# Designing a minibinder against a pectate lyase domain

The binder covers a broad surface of its target, a pectate lyase domain-containing protein from the leotiomyceta fungi. This surface includes a strand with exposed backbone, neighboring loops and a helical stretch of charged and hydrophobic side chains. All structures here are predicted, and the binding outcomes are computed from them rather than measured.

Target sequence: MICNGRQHADDYRERLRWDSICLLENGGDGLLDLRKDTTFFTVSNNIFRNHDKAFGIGWTENVVARGTIHHNWFDRTNQRNSSADNLAQCHLYNNYVLEVTSYGHYARGSTNARVENVYFESCRNPLTKDSGAILNASGNIYQAYTGTVAANSGTAFQPRDYYSYTLTATADVPSYVKANAGPRASVCPS

Starting binder, 66 residues: MEIIIDMSKGLIRLKSKNKSKDELLKEALEIAKQLKKNYEGGYDIYIKYEKKDGYNIISLKLVKRQ

Folding the sequences together gives this model.
């Protein structure tokens, strides 16, 4: 179902076709690469599918960015599911990580990561970190994984000191994410 | 720069006090171009600019064609 067409027109001034944007310059080869000058981000309800590199963040020596990555579907992506480099706060929760072939969530450099209630299914190396990163994982499911699940190390920031959020029960994440990830024909502009 | 992506709403939003409208739009469209690889089929992108509390804000809405 599509929202009221007048509401779309009134709030938005320009329309582009999705297929025509492939001519724009793109510096990254992943399915999503956030630039090094990003200071705050939330990425939610996205589908990363059937590609080598899914989602990279950072590429900087400065440990300043803060981000939340939740309710995304990483579906048969080889690596960078996500790759978080030098994030001052990295909060991953309720992602569905399915059949990744190299690694799932990766806390790189000096990243400070909390990983909660993520469902990993048939993943190689579901959760990894560099030696200097802080990683606290809890409530995750690691169904039929191979390779390594990184051990908790250090004391990660507490997201509830900074913002409210609702966790989906981990067992429900695959159903929730399959139902809700990706754009809908009925999504209204907000 | 601050970034919100919520694809259940088809939303890509960038805001910054230090970047112009044109700079933010370019970056938002680059993100949308990458995300095109995630999704098959036809989509329209609706673009909105706001200025609020000293921030320039660009919002993209991706709507699946029927």
């Amino acid at each position: 179902m599509i929202c009221n067409g007048r509401q779309h027109a009134d709030d938005y001034r320009e329309r582009l076709r999705w297929d025509s944007i492939c001519l724009l310059e793109n510096g990254g080869d992943g399915l999503l690469d956030l630039r090094k000058d990003t200071t705050f981000f939330t990425v939610s309800n996205n589908i990363f599918r059937n590609h080598d590199k899914a989602f990279g963040i950072g590429w900087t020596e400065n440990v300043v960015a803060r981000g939340t990555i939740h309710h995304n579907w990483f579906d048969r992506t080889n690596q960078r599911n996500s790759s978080a480099d030098n994030l001052a706060q990295c909060h991953l929760y309720n992602n569905y990580v399915l059949e990744v072939t190299s690694y799932g969530h990766y806390a790189r450099g000096s990243t400070n990561a909390r990983v909660e209630n993520v469902y990993f299914e048939s993943c190689r190396n579901p959760l990894t970190k560099d030696s200097g990163a802080i990683l606290n994982a809890s409530g995750n499911i690691y169904q039929a994984y191979t390779g390594t699940v990184a051990a908790n190390s250090g004391t990660a920031f507490q997201p509830r000191d900074y913002y409210s959020y609702t966790l989906t029960a981990t067992a429900d994440v695959p159903s929730y994410v399959k139902a809700n990830a990706g754009p809908r024909a009925s999504v209204c502009p907000s | 720069m601050e970034i919100i992506i919520d694809m259940s709403k088809g939303l890509i939003r960038l805001k910054s006090k230090n970047k112009s409208k044109d700079e933010l739009l370019k970056e938002a469209l680059e993100i949308a171009k990458q995300l095109k690889k995630n999704y098959e089929g036809g989509y329209d992108i609706y673009i909105k600019y706001e200025k609020k509390d000293g921030y320039n804000i660009i919002s993209l809405k991706l709507v699946k064609r029927q």

Each mutant is built from and compared with the working design, the best one so far.

## 1. S8A+K33W+L62K

Binder Ser8 touches target Asn45, and binder Leu62 touches target Trp18. Binder Lys33 lies against the target's Ile21–Asn26 stretch, hydrogen-bonding to its backbone. If S8A+K33W+L62K is introduced, binding is predicted to weaken sharply. No reliable complex emerges, and no single edit can be blamed.

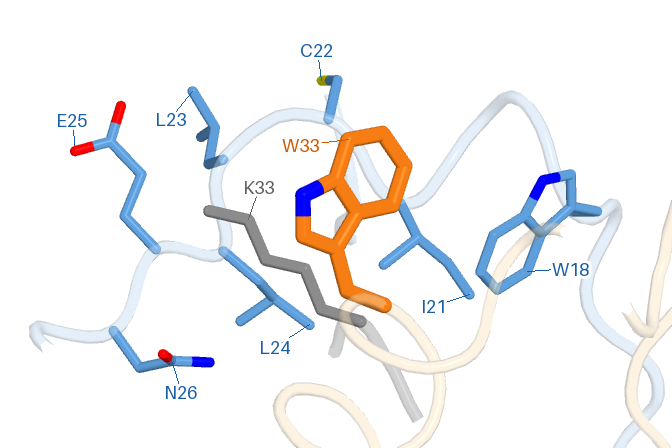
K33W near target Ile21 to Asn26, with the old side chain gray, the new one orange and target residues blue. Only one of the repeated predictions is pictured each time, with dashes for its possible hydrogen bonds; a bond that most other predictions lack is treated as absent in the text.

## 2. D6Q

Binder Asp6, on the first strand, hydrogen-bonds to target Asn45. Taken on its own, D6Q appears to strongly disfavor predicted binding. The mutant cannot be placed with confidence; perhaps the longer, neutral glutamine cannot reproduce that bond.

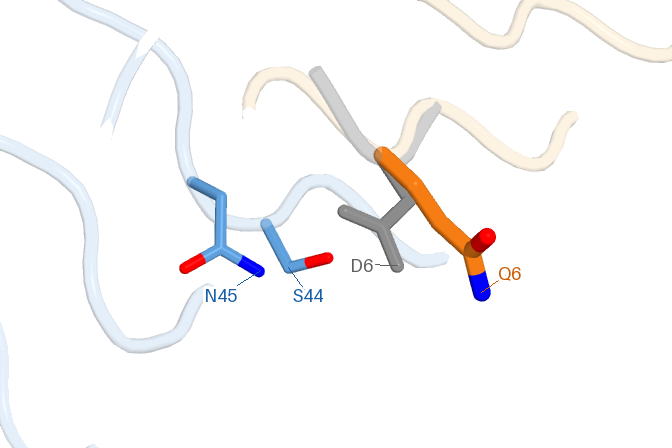
D6Q overlaid beside target Ser44 and Asn45.

## 3. M7A

Binder loop residue Met7 makes a backbone bond with target Ser44 and rests against Asn46, Gly182 and Pro183. The M7A mutant shows reduced predicted binding. Alanine keeps the backbone bond and adds one to Asn46, but falls short of Pro183, suggesting that methionine's nonpolar reach matters.

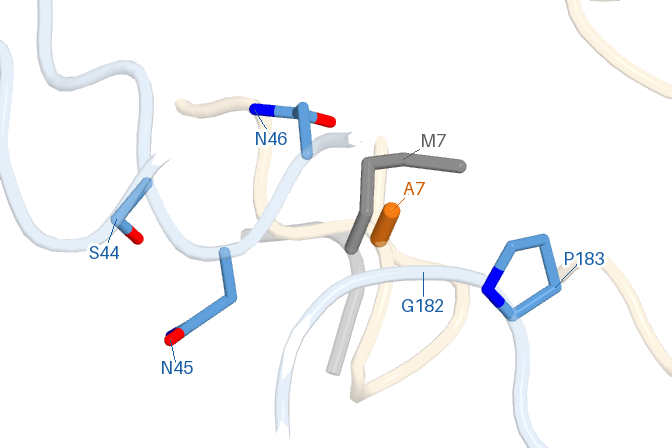
M7A with target Ser44, Asn46, Gly182 and Pro183.

## 4. M7W

Binder Met7, still lying against target Asn46, Gly182 and Pro183, now becomes tryptophan. If M7W is introduced, binding is expected to weaken greatly. No dependable pose is found. Given the alanine result, this site probably needs filling but cannot accommodate a broad, rigid ring.

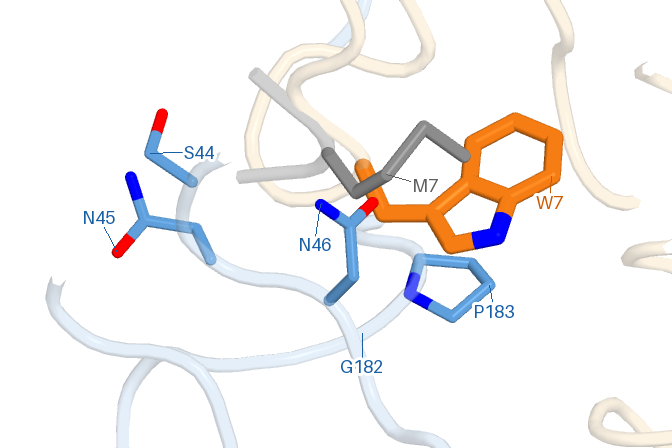
M7W with target Asn46, Gly182 and Pro183.

## 5. Y46F

Binder Tyr46, on the third strand, leans on target Tyr12 and Arg15. Taken alone, Y46F appears binding-neutral in the prediction. Phenylalanine keeps both contacts and also touches target Ala9, so the hydroxyl seems dispensable. The working design keeps tyrosine.

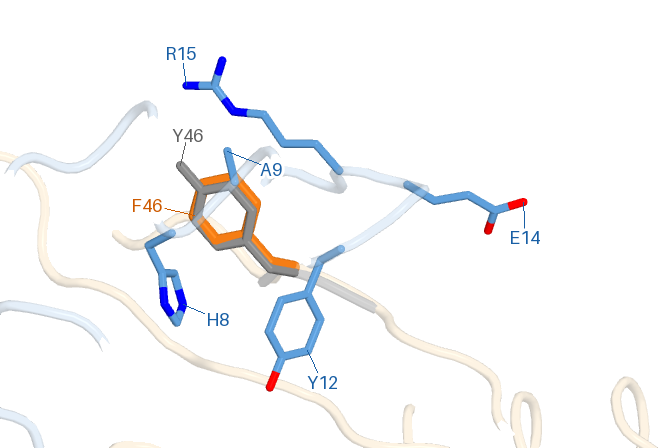
Y46F with target Ala9, Tyr12 and Arg15.

## 6. I5T+N38D+Y49Q

Binder Ile5 pairs its backbone with target Thr42 and Ser44 and packs against Leu32 and Val43. Binder Asn38 contacts target Leu31 and Ile47, while binder Tyr49 has no lasting partner. The I5T+N38D+Y49Q mutant shows reduced predicted binding, and its placement is uncertain. Polar threonine may suit the hydrophobic patch poorly, but the edits cannot be separated.

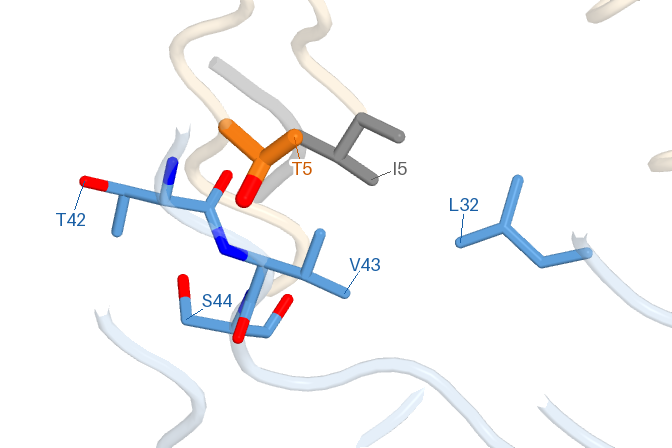
I5T overlaid beside target Leu32, Thr42, Val43 and Ser44.

## 7. K33D+Y39F+I47K

Binder Lys33 bonds to the backbone of target Cys22 and Leu24, and binder Tyr39 hydrogen-bonds to target Asn46 and Ile47. Binder Ile47 touches target Glu14 and Leu16. If K33D+Y39F+I47K is introduced, predicted binding stays about the same.

Asp33 bonds instead to the backbone of target Glu25 and Asn26, Phe39 retains only target Pro183, and Lys47 forms a salt bridge with target Glu14. Gains may offset losses. These edits are not kept.

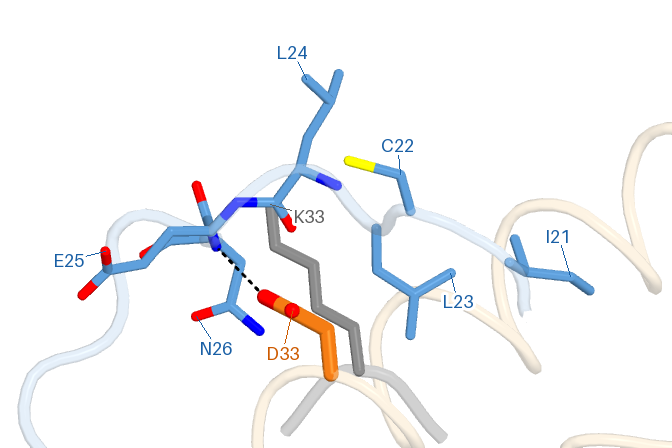
K33D with target Ile21 to Asn26.

## 8. E2R

Binder Glu2, on the first strand, lies against target Phe40. By itself, E2R appears to strongly disfavor binding in the model. No trustworthy arrangement results. The edit reverses a charge, but glutamate has no salt bridge with the target, so its contacts do not explain the loss.

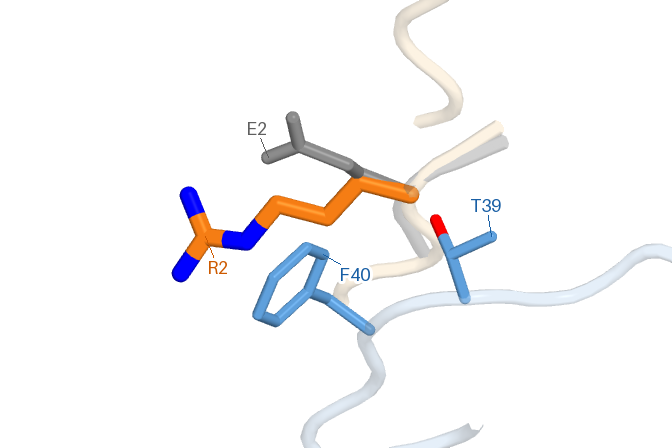
E2R overlaid beside target Thr39 and Phe40.

## 9. I3V

Binder Ile3 touches target Thr38 and pairs its backbone with Phe40 and Thr42. The I3V mutant shows improved predicted binding and becomes the working design. Valine is one carbon smaller but still branched and well suited to a strand. Its contacts match isoleucine's, leaving the gain unexplained.

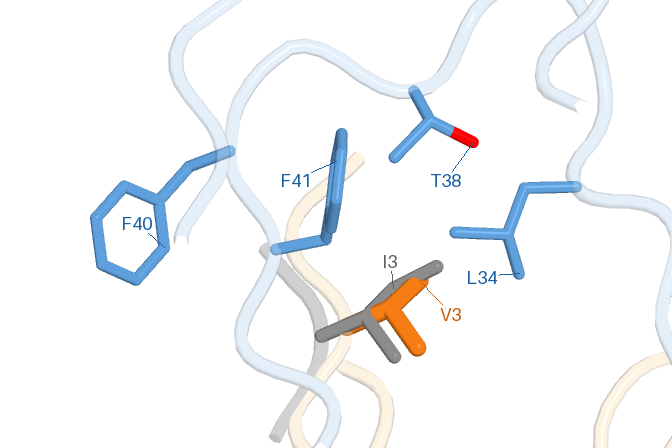
I3V with target Leu34, Thr38 and Phe40.

## 10. Y46D

Binder Tyr46 rests on target Tyr12 and Arg15. If Y46D is introduced, binding is predicted to improve, and the edit is carried forward. Aspartate gives up the ring packing for a salt bridge with Arg15. Charge pairing plausibly supplies something that neither tyrosine nor phenylalanine can.

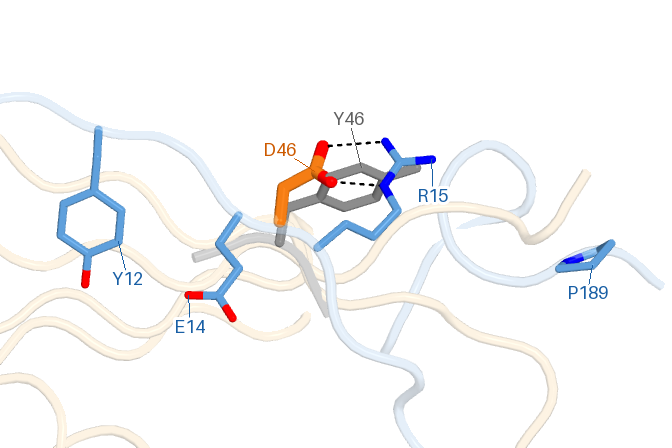
Y46D with target Tyr12, Glu14 and Arg15.

## 11. V3S

Binder Val3 touches target Thr38 within the paired strands. On its own, V3S appears to disfavor predicted binding severely. The mutant has no convincing pose. Serine lacks the nonpolar branching of valine and isoleucine, which probably steadies this strand against the target.

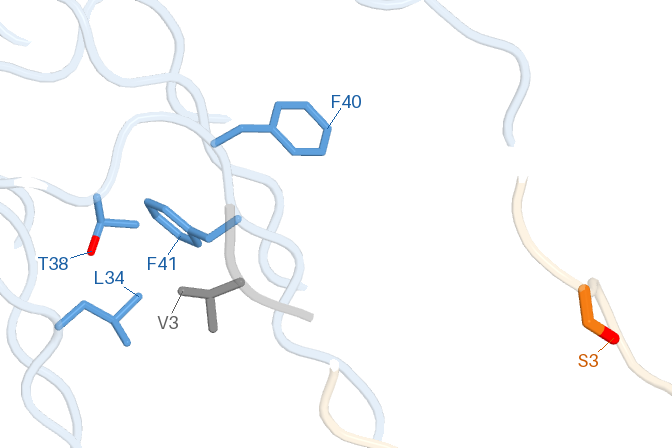
V3S overlaid beside target Leu34, Thr38 and Phe40.

## 12. N38S

Binder Asn38, at the end of the helix, touches target Leu31 and bonds to the backbone of Ile47. The N38S mutant shows improved computed binding and replaces the working design. Serine leaves Leu31, bonds to the target backbone at both Ile47 and Arg49, and touches Phe48. Its short side chain may fit closer against this strand.

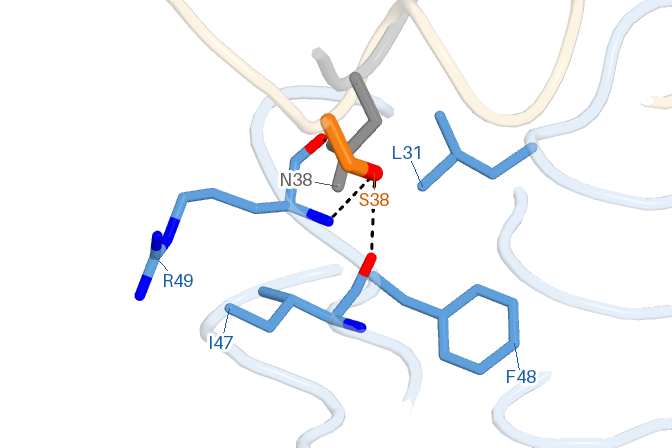
N38S with target Leu31, Ile47, Phe48 and Arg49.

## 13. E27D

Binder helix residue Glu27 packs against target Arg35 and forms a salt bridge with it, close to the like-charged Asp37. If E27D is introduced, binding is expected to stay about the same. Aspartate loses the packing but preserves both charge interactions, which likely explains the tie. The working design is unchanged.

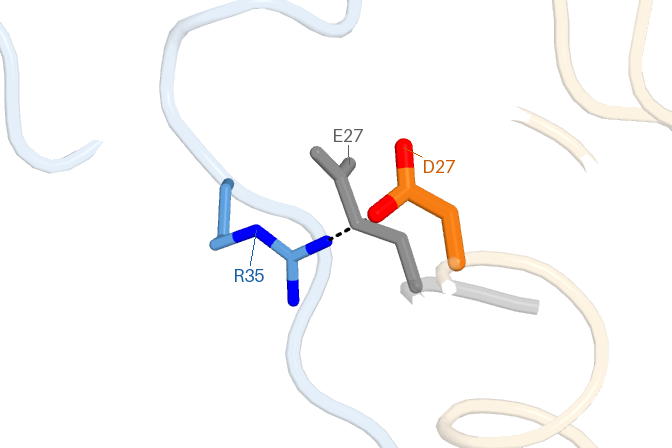
E27D with target Arg35.

## 14. E27D+L29A+E30R

On the binder helix, Glu27 pairs with target Arg35, Leu29 contacts target Leu24, and Glu30 only grazes target Glu25. Taken together, E27D+L29A+E30R appears to favor predicted binding, and all three edits join the working design.

Asp27 now lacks the salt bridge, and Ala29 touches target Trp18 and Glu25. Arg30 bonds to the backbone of target Asp33 and lies against Gly27 and Arg35, despite sharing the latter's charge. Since E27D alone is neutral, the gain probably involves the other edits, singly or in combination.

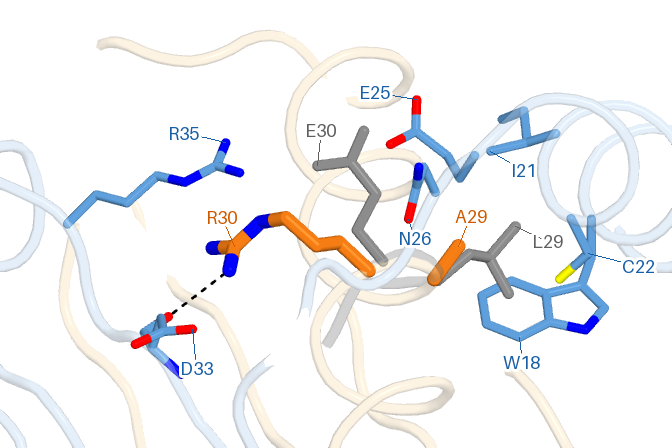
E30R and L29A with target Trp18, Glu25, Asp33 and Arg35.

## 15. R30K

Binder Arg30 contacts target Gly27, Arg35 and the backbone of Asp33. The R30K mutant shows reduced predicted binding. Lysine loses these contacts and touches only target Glu25, much as glutamate does. Positive charge alone seems insufficient; arginine's reach and hydrogen-bonding guanidinium group probably matter.

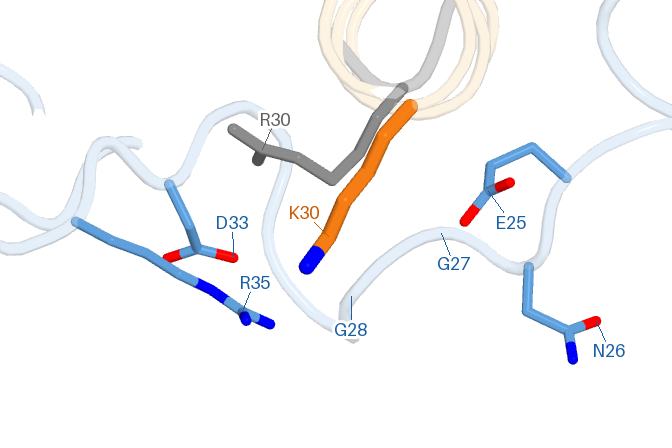
R30K with target Glu25, Gly27, Asp33 and Arg35.

## 16. E2A

Binder Glu2 still lies against target Phe40. If E2A is introduced, binding is predicted to weaken greatly. The binder adopts a different pose, with Ala2 against target Gly27 and Leu31. As both alanine and arginine fare badly, glutamate may help fix the strand's position, though how is unclear.

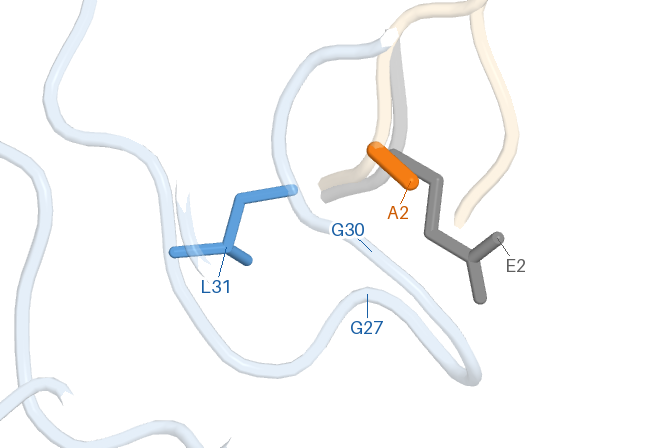
E2A overlaid beside target Gly27, Gly30 and Leu31.

## What the target wants from a binder

The best design overall is mutant 14, which carries I3V+E27D+L29A+E30R+N38S+Y46D. It is predicted to bind far better than the starting binder, with a confidently modelled interface.

Final binder: MEVIIDMSKGLIRLKSKNKSKDELLKDAARIAKQLKKSYEGGYDIDIKYEKKDGYNIISLKLVKRQ

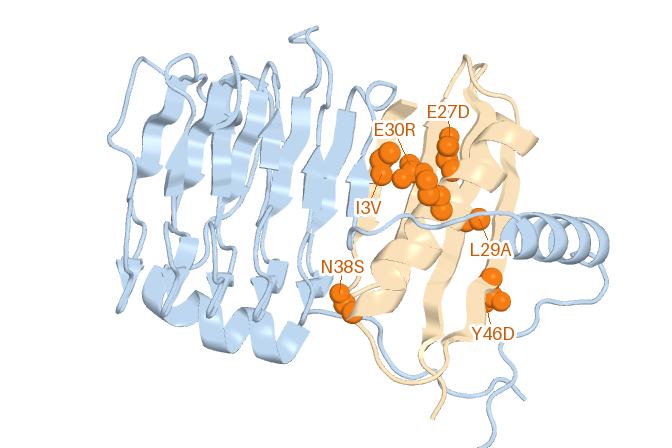
The final complex, with the target pale blue, the binder pale orange and side chains that differ from the start as orange spheres.

The predictions favor a first binder strand paired with the target backbone from Asp37 to Ser44. In and just after this strand, they prefer glutamate at position 2, a small branched hydrophobe at 3, aspartate at 6 and flexible methionine at 7. Binder Ile5 covers target Leu32 and Val43, though it is never edited alone.

On the binder helix, they favor arginine at 30 and serine at 38, both hydrogen-bonding to target backbone, while either acid serves at 27. At binder position 46, aspartate is preferred to an aromatic ring. In the final model it touches target Gln7 and no longer pairs with Arg15, so that salt bridge is a tentative explanation.

The substitutions to avoid, by these predictions, are arginine or alanine at binder position 2, serine at 3, glutamine at 6, alanine or tryptophan at 7, and lysine at 30. The first strand and its adjoining loop appear least tolerant of change.